User: The target is a cupin domain-containing protein from Bacillaceae, possibly just one domain of it, and the binder is a nanobody.

Target sequence: MLITLPANQSDGQPFAHSGHEFVYVIEGTLTLQIGTKIIELQQGESWFFSASETHYWYNHTDQTIRFLVVSSR

Starting nanobody: EVQLVESGGGLVQAGGSLRLSCAASGFSVEGSVSTWYRQAPGKEREWVAAITPGGTTYYADSVKGRFTISRDNSKNTVYLQMNSLKPEDTAVYYCNVFVITPSYDVDEYWGQGTQVTVSS

Where do they meet?

Model: Mainly on a strand surface formed by target Phe22, Tyr24, Ile26, Ser46, Phe48, Leu68 and Val70. The structures and changes in binding described here all come from computation, not measurement. Numbering runs sequentially along each chain, not by an antibody scheme.

User: The starting design is our reference until something outranks it. What does the first candidate, Ser28Thr/Thr52Ile/Tyr104Leu, do?

Model: In the nanobody, Ser28 has no stable contact, and Thr52 in CDR2 touches target Tyr24. Tyr104 in CDR3 lies against target Ile26, Glu27 and Gln43, hydrogen bonding to Gln43 and, through its backbone, Arg66.

Predicted affinity increases, making this the reference. Thr28 stays uninvolved, Ile52 still meets target Tyr24, and Leu104 keeps only target Glu27 and Arg66. Isoleucine may suit the aromatic ring better than polar threonine, but no mutation is isolated.

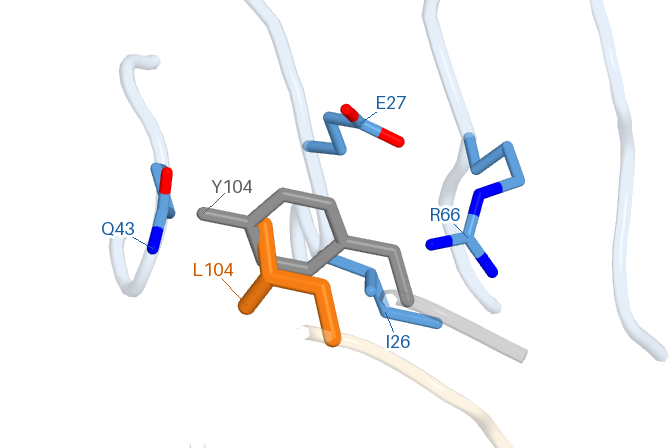
Tyr104Leu, with the old side chain gray, the new one orange, and target Ile26, Glu27, Gln43 and Arg66 blue. Here and below, any dashes link polar atoms that lie close in one sampled model; some don't hold up in repeat predictions, and the text doesn't count them.

User: What about Ile52Met/Tyr58Gln/Ile100Ala?

Model: Ile52 touches target Tyr24, and Ile100 touches target Tyr24 and Ile26. Tyr58 in CDR2 rests on target Phe22, Ser46 and Phe48, hydrogen bonding to the serine. The candidate ranks far worse and cannot be placed reliably. Losing nonpolar surface at 58 and 100 is a plausible cause.

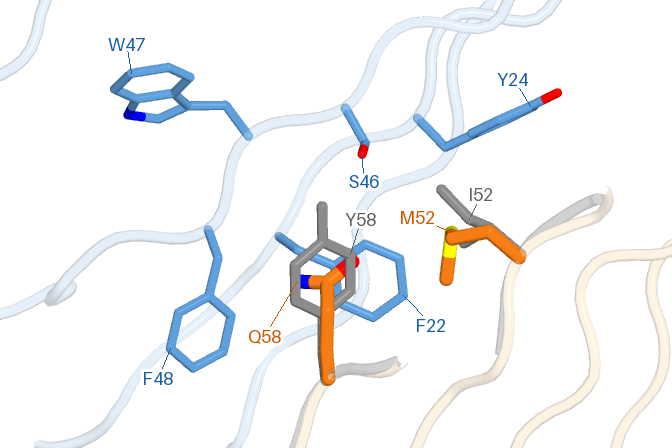
Tyr58Gln and Ile52Met, overlaid on the reference pose, with target Phe22, Tyr24, Ser46 and Phe48.

User: And Phe98Tyr alone?

Model: Phe98 in CDR3 leans on target Leu68. The mutation is predicted to improve binding and joins the reference. Tyr98 keeps that contact and hydrogen bonds to the backbone of target Met1, while binder Trp47 gains a backbone hydrogen bond to target Ser72. The hydroxyl probably adds an anchor without sacrificing ring packing.

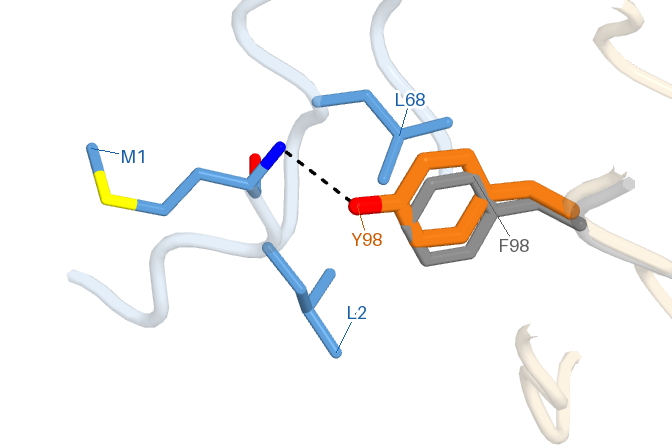
Phe98Tyr with target Met1, Leu2 and Leu68.

User: How does Thr35Ile fare?

Model: Thr35 in CDR1 only grazes target Phe22 and Val70. Predicted affinity is essentially unchanged, so threonine stays. Ile35 settles against target Val70, but that contact apparently adds little.

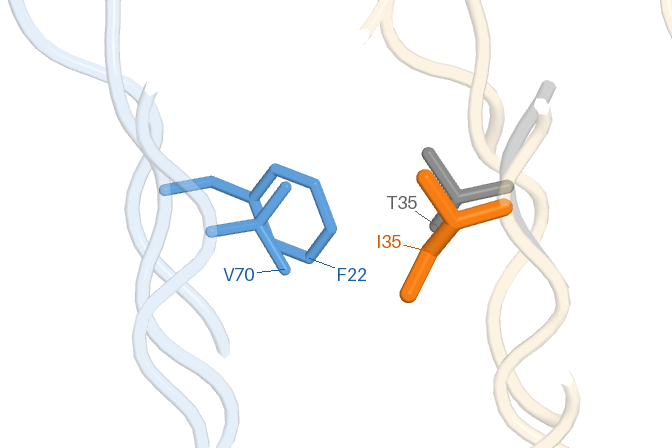
Thr35Ile with target Phe22 and Val70.

User: What happens with Tyr58Phe?

Model: This removes the hydroxyl from the residue that bonds to target Ser46. Predicted affinity decreases. Phe58 still meets target Phe22 and Phe48 but loses Ser46, and binder Trp47 loses its hydrogen bonds to target His20 and Ser72. The hydroxyl likely helps seat the surrounding interface.

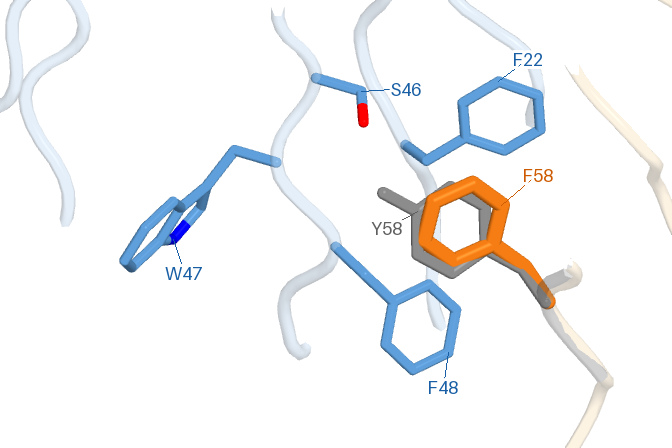
Tyr58Phe with target Phe22, Ser46, Trp47 and Phe48.

User: And restoring two starting residues, Ile52Thr/Tyr98Phe?

Model: In the reference, Ile52 now touches target Phe22 and Tyr24, while Tyr98 engages target Met1 and Leu68. The pair is predicted to impair binding greatly. Thr52 loses target Phe22, and Phe98 loses the bond to target Met1. Binder Glu44 also loses its salt bridge to target Arg73, and binder Trp47 its hold on target Ser72. The size of the drop suggests both positions contribute.

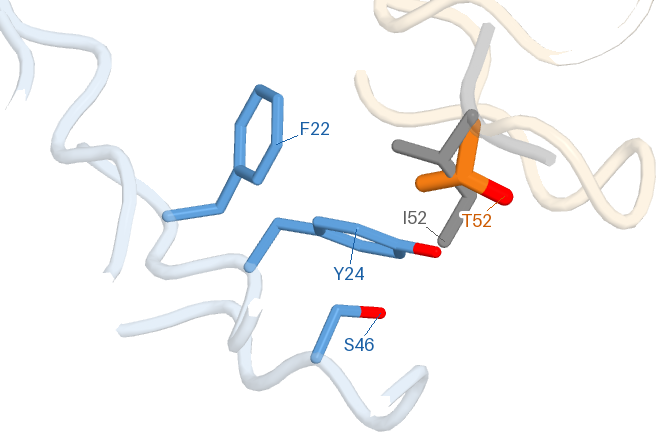
Ile52Thr with target Phe22, Tyr24 and Ser46.

User: What about Val33Phe/Ile52Thr/Tyr98Phe?

Model: Alongside the same reversions, this enlarges Val33 in CDR1, which touches target Phe22, Tyr24 and Leu68. It ranks far worse than the reference. Phe33 additionally reaches target Val70, but positions 52 and 98 lose the same contacts, the salt bridge goes, and binder Trp47 leaves target His20. The extra packing does not appear to compensate.

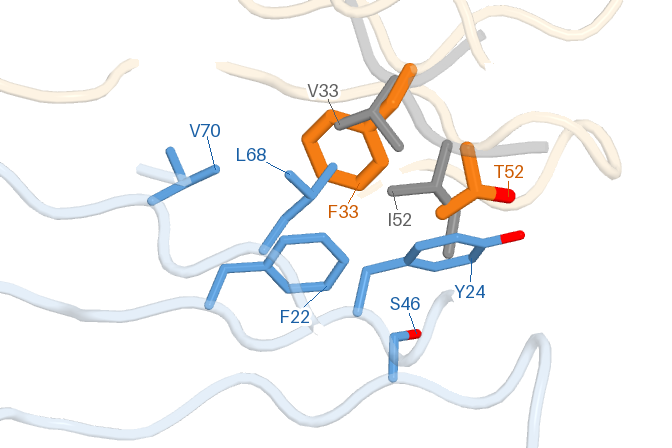
Val33Phe and Ile52Thr with target Phe22, Tyr24, Leu68 and Val70.

User: How about Thr35Asn/Ile52Phe/Val106Gly?

Model: Thr35 skims target Phe22 and Val70, Ile52 covers target Phe22 and Tyr24, and Val106 in CDR3 meets target Leu2 and Ile26. Predicted affinity decreases sharply, and no trustworthy pose emerges. Crowding at 52 or lost packing at 106 could be responsible.

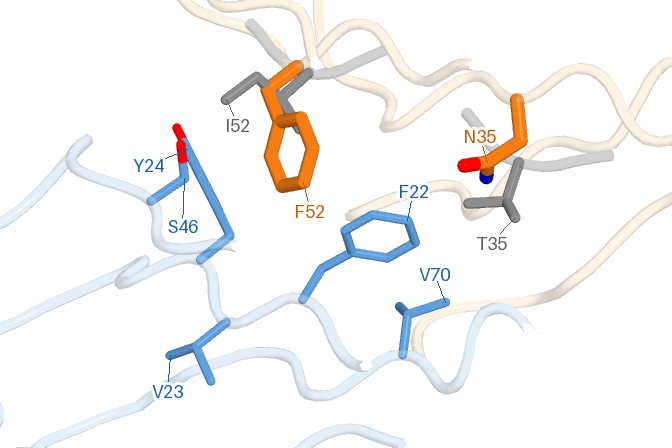
Ile52Phe and Thr35Asn with target Phe22, Tyr24, Ser46 and Val70.

User: What does Ile52Trp/Tyr58Trp do?

Model: Both old residues touch target Phe22, within the aromatic patch. The candidate ranks far worse, with no dependable placement. Two bulky indole rings may not fit around the same target residue.

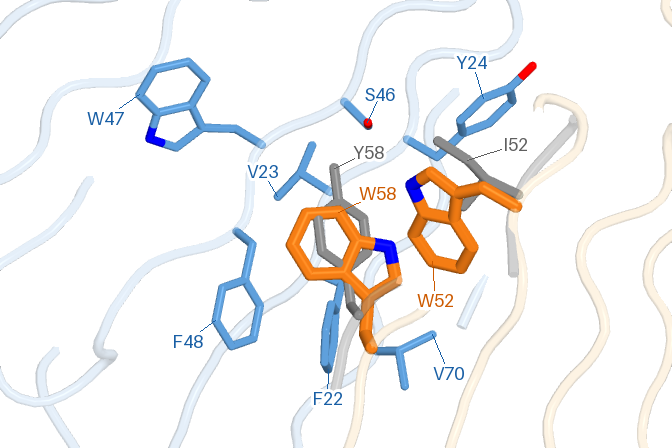
Ile52Trp and Tyr58Trp with target Phe22, Tyr24, Ser46 and Phe48.

User: And Ile52Tyr/Ile100Met/Leu104Phe?

Model: The isoleucines together span target Phe22, Tyr24 and Ile26, and Leu104 lies against target Glu27. This is predicted to impair binding severely. The pose is uncertain, so contacts cannot explain it, though larger or longer side chains may disturb the fit.

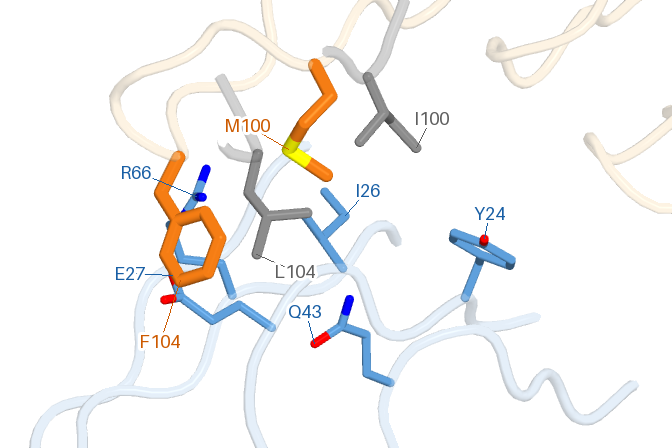
Leu104Phe and Ile100Met, overlaid on the reference pose, with target Tyr24, Ile26, Glu27 and Arg66.

User: What about Tyr58Trp/Val106Asp?

Model: Tyr58 bonds to target Ser46, and Val106 sits against target Leu2 and Ile26. There is a large decrease in predicted affinity, with no credible pose. Tryptophan lacks the hydroxyl, and aspartate brings charge to a nonpolar spot; either could be costly.

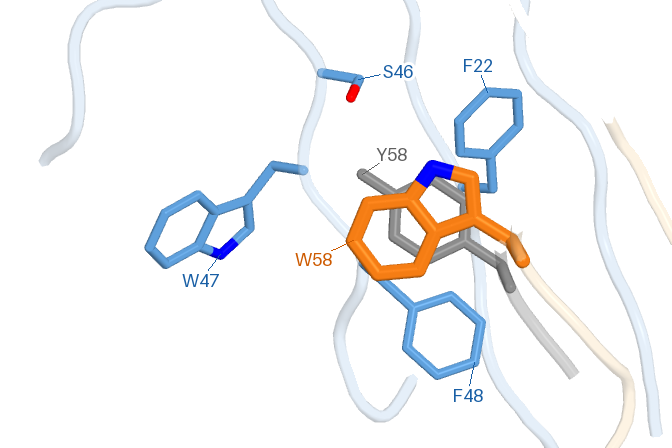
Tyr58Trp with target Phe22, Ser46, Trp47 and Phe48.

User: How does Pro53Val/Tyr58Phe/Leu104Tyr compare?

Model: Pro53 in CDR2 touches target Tyr24, Tyr58 bonds to target Ser46, and Leu104 meets target Glu27 and Arg66. It ranks worse, and the nanobody sits differently. Val53 keeps target Tyr24, Phe58 meets target Trp47 and Phe48, and Tyr104 meets target Ile26 and Leu68. The missing hydroxyl at 58 probably contributes, given its effect alone.

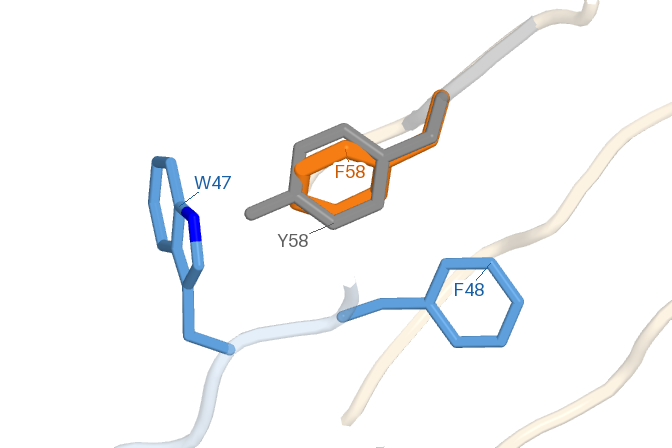
Tyr58Phe with target Trp47 and Phe48, the reference binder overlaid on the new pose.

User: And Tyr58Phe/Tyr59Ile/Leu104His?

Model: Tyr58 and Leu104 start with those same contacts, while Tyr59 only brushes target Phe48. Predicted affinity decreases. Phe58 keeps its packing without the hydrogen bond, Ile59 remains marginal, and His104 adds target Ile26. Binder Asp61 gains a hydrogen bond to target His20, but these additions seemingly fail to offset the lost hydroxyl.

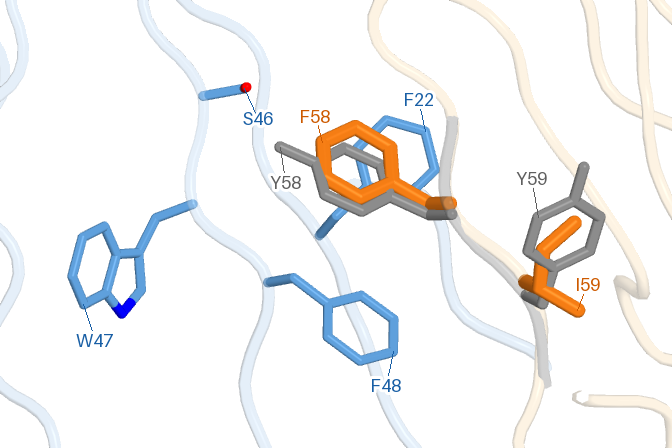
Tyr58Phe and Tyr59Ile with target Phe22, Ser46, Trp47 and Phe48.

User: What happens with Pro53Tyr/Tyr58Arg/Leu104Gly?

Model: Pro53 and Tyr58 together cover target Tyr24, Phe22, Ser46 and Phe48, and Leu104 touches target Glu27. The candidate ranks far worse, and its placement is unresolved. Charge on the aromatic patch could hurt, as could loops loosened by losing proline and gaining glycine.

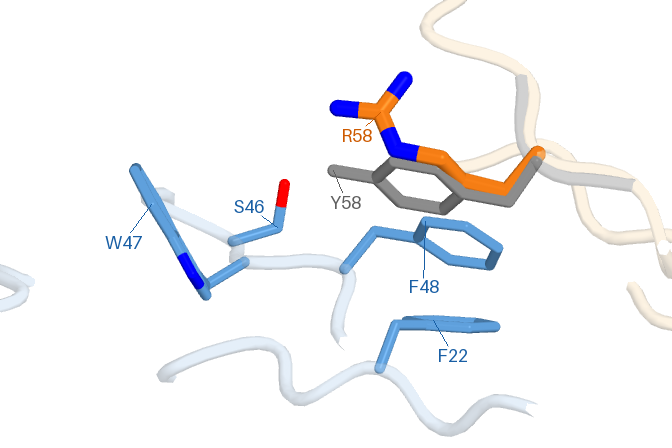
Tyr58Arg, overlaid on the reference pose, with target Phe22, Ser46, Trp47 and Phe48.

User: What about Ala50Tyr/Tyr98Trp?

Model: Ala50 in CDR2 sits against target Phe22, and Tyr98 engages target Met1 and Leu68. Predicted affinity decreases steeply, leaving no reliable pose. There may be no room for a ring at 50, and tryptophan removes the hydroxyl at 98.

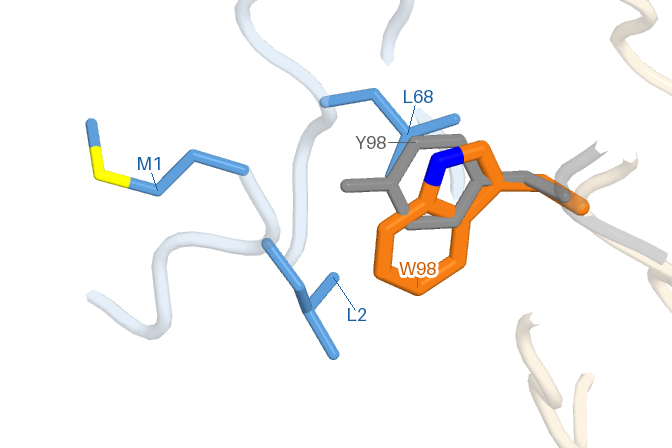
Tyr98Trp with target Met1, Leu2 and Leu68.

User: And Ile52Leu/Pro53Leu/Leu104Val?

Model: Ile52 touches target Phe22 and Tyr24, Pro53 shares that tyrosine, and Leu104 meets target Glu27 and Arg66. These mutations are predicted to impair binding greatly. All the new residues keep the same partners, so the contacts do not explain the drop. Side-chain shape or proline's rigidity might matter.

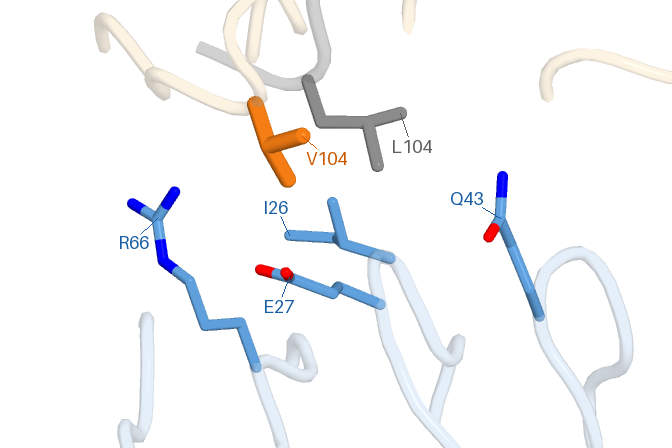
Leu104Val with target Ile26, Glu27, Gln43 and Arg66.

User: What does Tyr58Gln do alone?

Model: It replaces the ring lying on target Phe22, Ser46 and Phe48 with a flexible amide. The candidate ranks far worse. In an altered pose, Gln58 touches target Trp47 and Phe48 and hydrogen bonds to the latter's backbone. A polar group apparently cannot replace the tyrosine, which could also account for the Ile52Met/Tyr58Gln/Ile100Ala result.

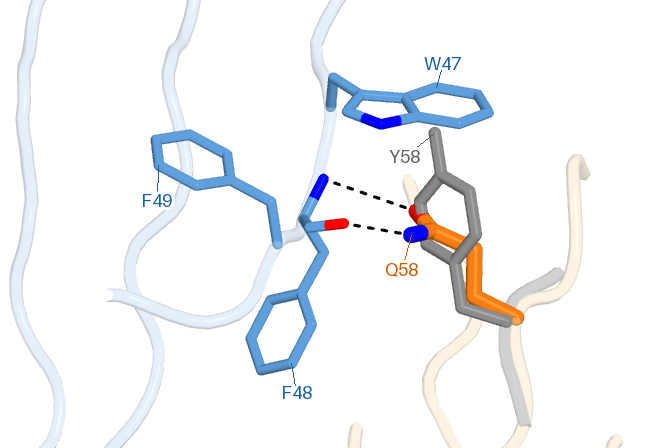
Tyr58Gln with target Trp47, Phe48 and Phe49, the reference binder overlaid on the new pose.

User: How about Ile52Met/Asp107Thr?

Model: Ile52 rests on target Phe22 and Tyr24, while Asp107 in CDR3 has no lasting contact. Predicted affinity increases, and this becomes the reference. Met52 keeps both rings and reaches target Ser46. Binder Trp47 adds target Glu21, and binder Asp61 touches and hydrogen bonds to target His20. Flexible methionine may follow this surface better, though Thr107, still without a steady partner, could help indirectly.

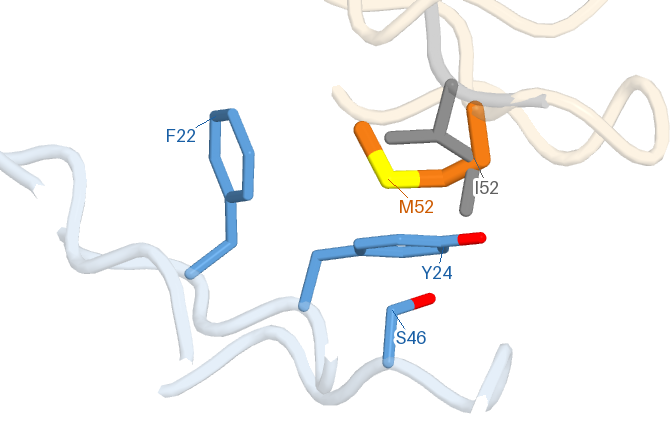
Ile52Met with target Phe22, Tyr24 and Ser46.

User: Which design ranks best overall?

Model: That one, carrying Ser28Thr/Thr52Met/Phe98Tyr/Tyr104Leu/Asp107Thr. It ranks far better than the start, and its predicted interface is moderately confident.

Final nanobody: EVQLVESGGGLVQAGGSLRLSCAASGFTVEGSVSTWYRQAPGKEREWVAAIMPGGTTYYADSVKGRFTISRDNSKNTVYLQMNSLKPEDTAVYYCNVYVITPSLDVTEYWGQGTQVTVSS

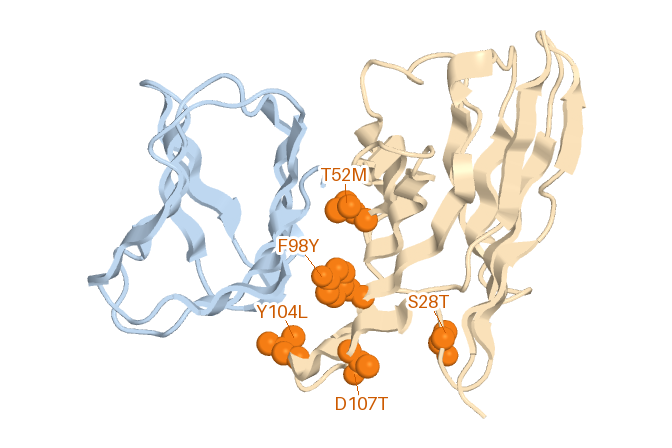
The final complex, with the target pale blue, the binder pale orange and side chains differing from the start as orange spheres.

User: So what does this target want from a binder?

Model: The predictions favor nonpolar packing across the strands, secured by hydrogen bonds. Single mutations give the clearest evidence, for tyrosine at binder positions 58 and 98. Tyr58 covers target Phe22 and Phe48 while bonding to Ser46, and Tyr98 rests on target Leu68 while bonding to the Met1 backbone.

At 52 they favor methionine or isoleucine against target Phe22 and Tyr24, though that position never changes alone. The best design also keeps binder Val33, Ala50 and Pro53 on the aromatic patch, its framework Trp47 spread from target His20 to Ser72, and its Ile100 and Val106 on target Ile26.

The predictions argue against removing either tyrosine's hydroxyl or putting glutamine at 58. Less certainly, since the mutations come in groups, they disfavor aromatic rings at 50 or 52, replacing Pro53, and glycine or charge at 106. Extra contact alone, as at 35, need not raise predicted affinity.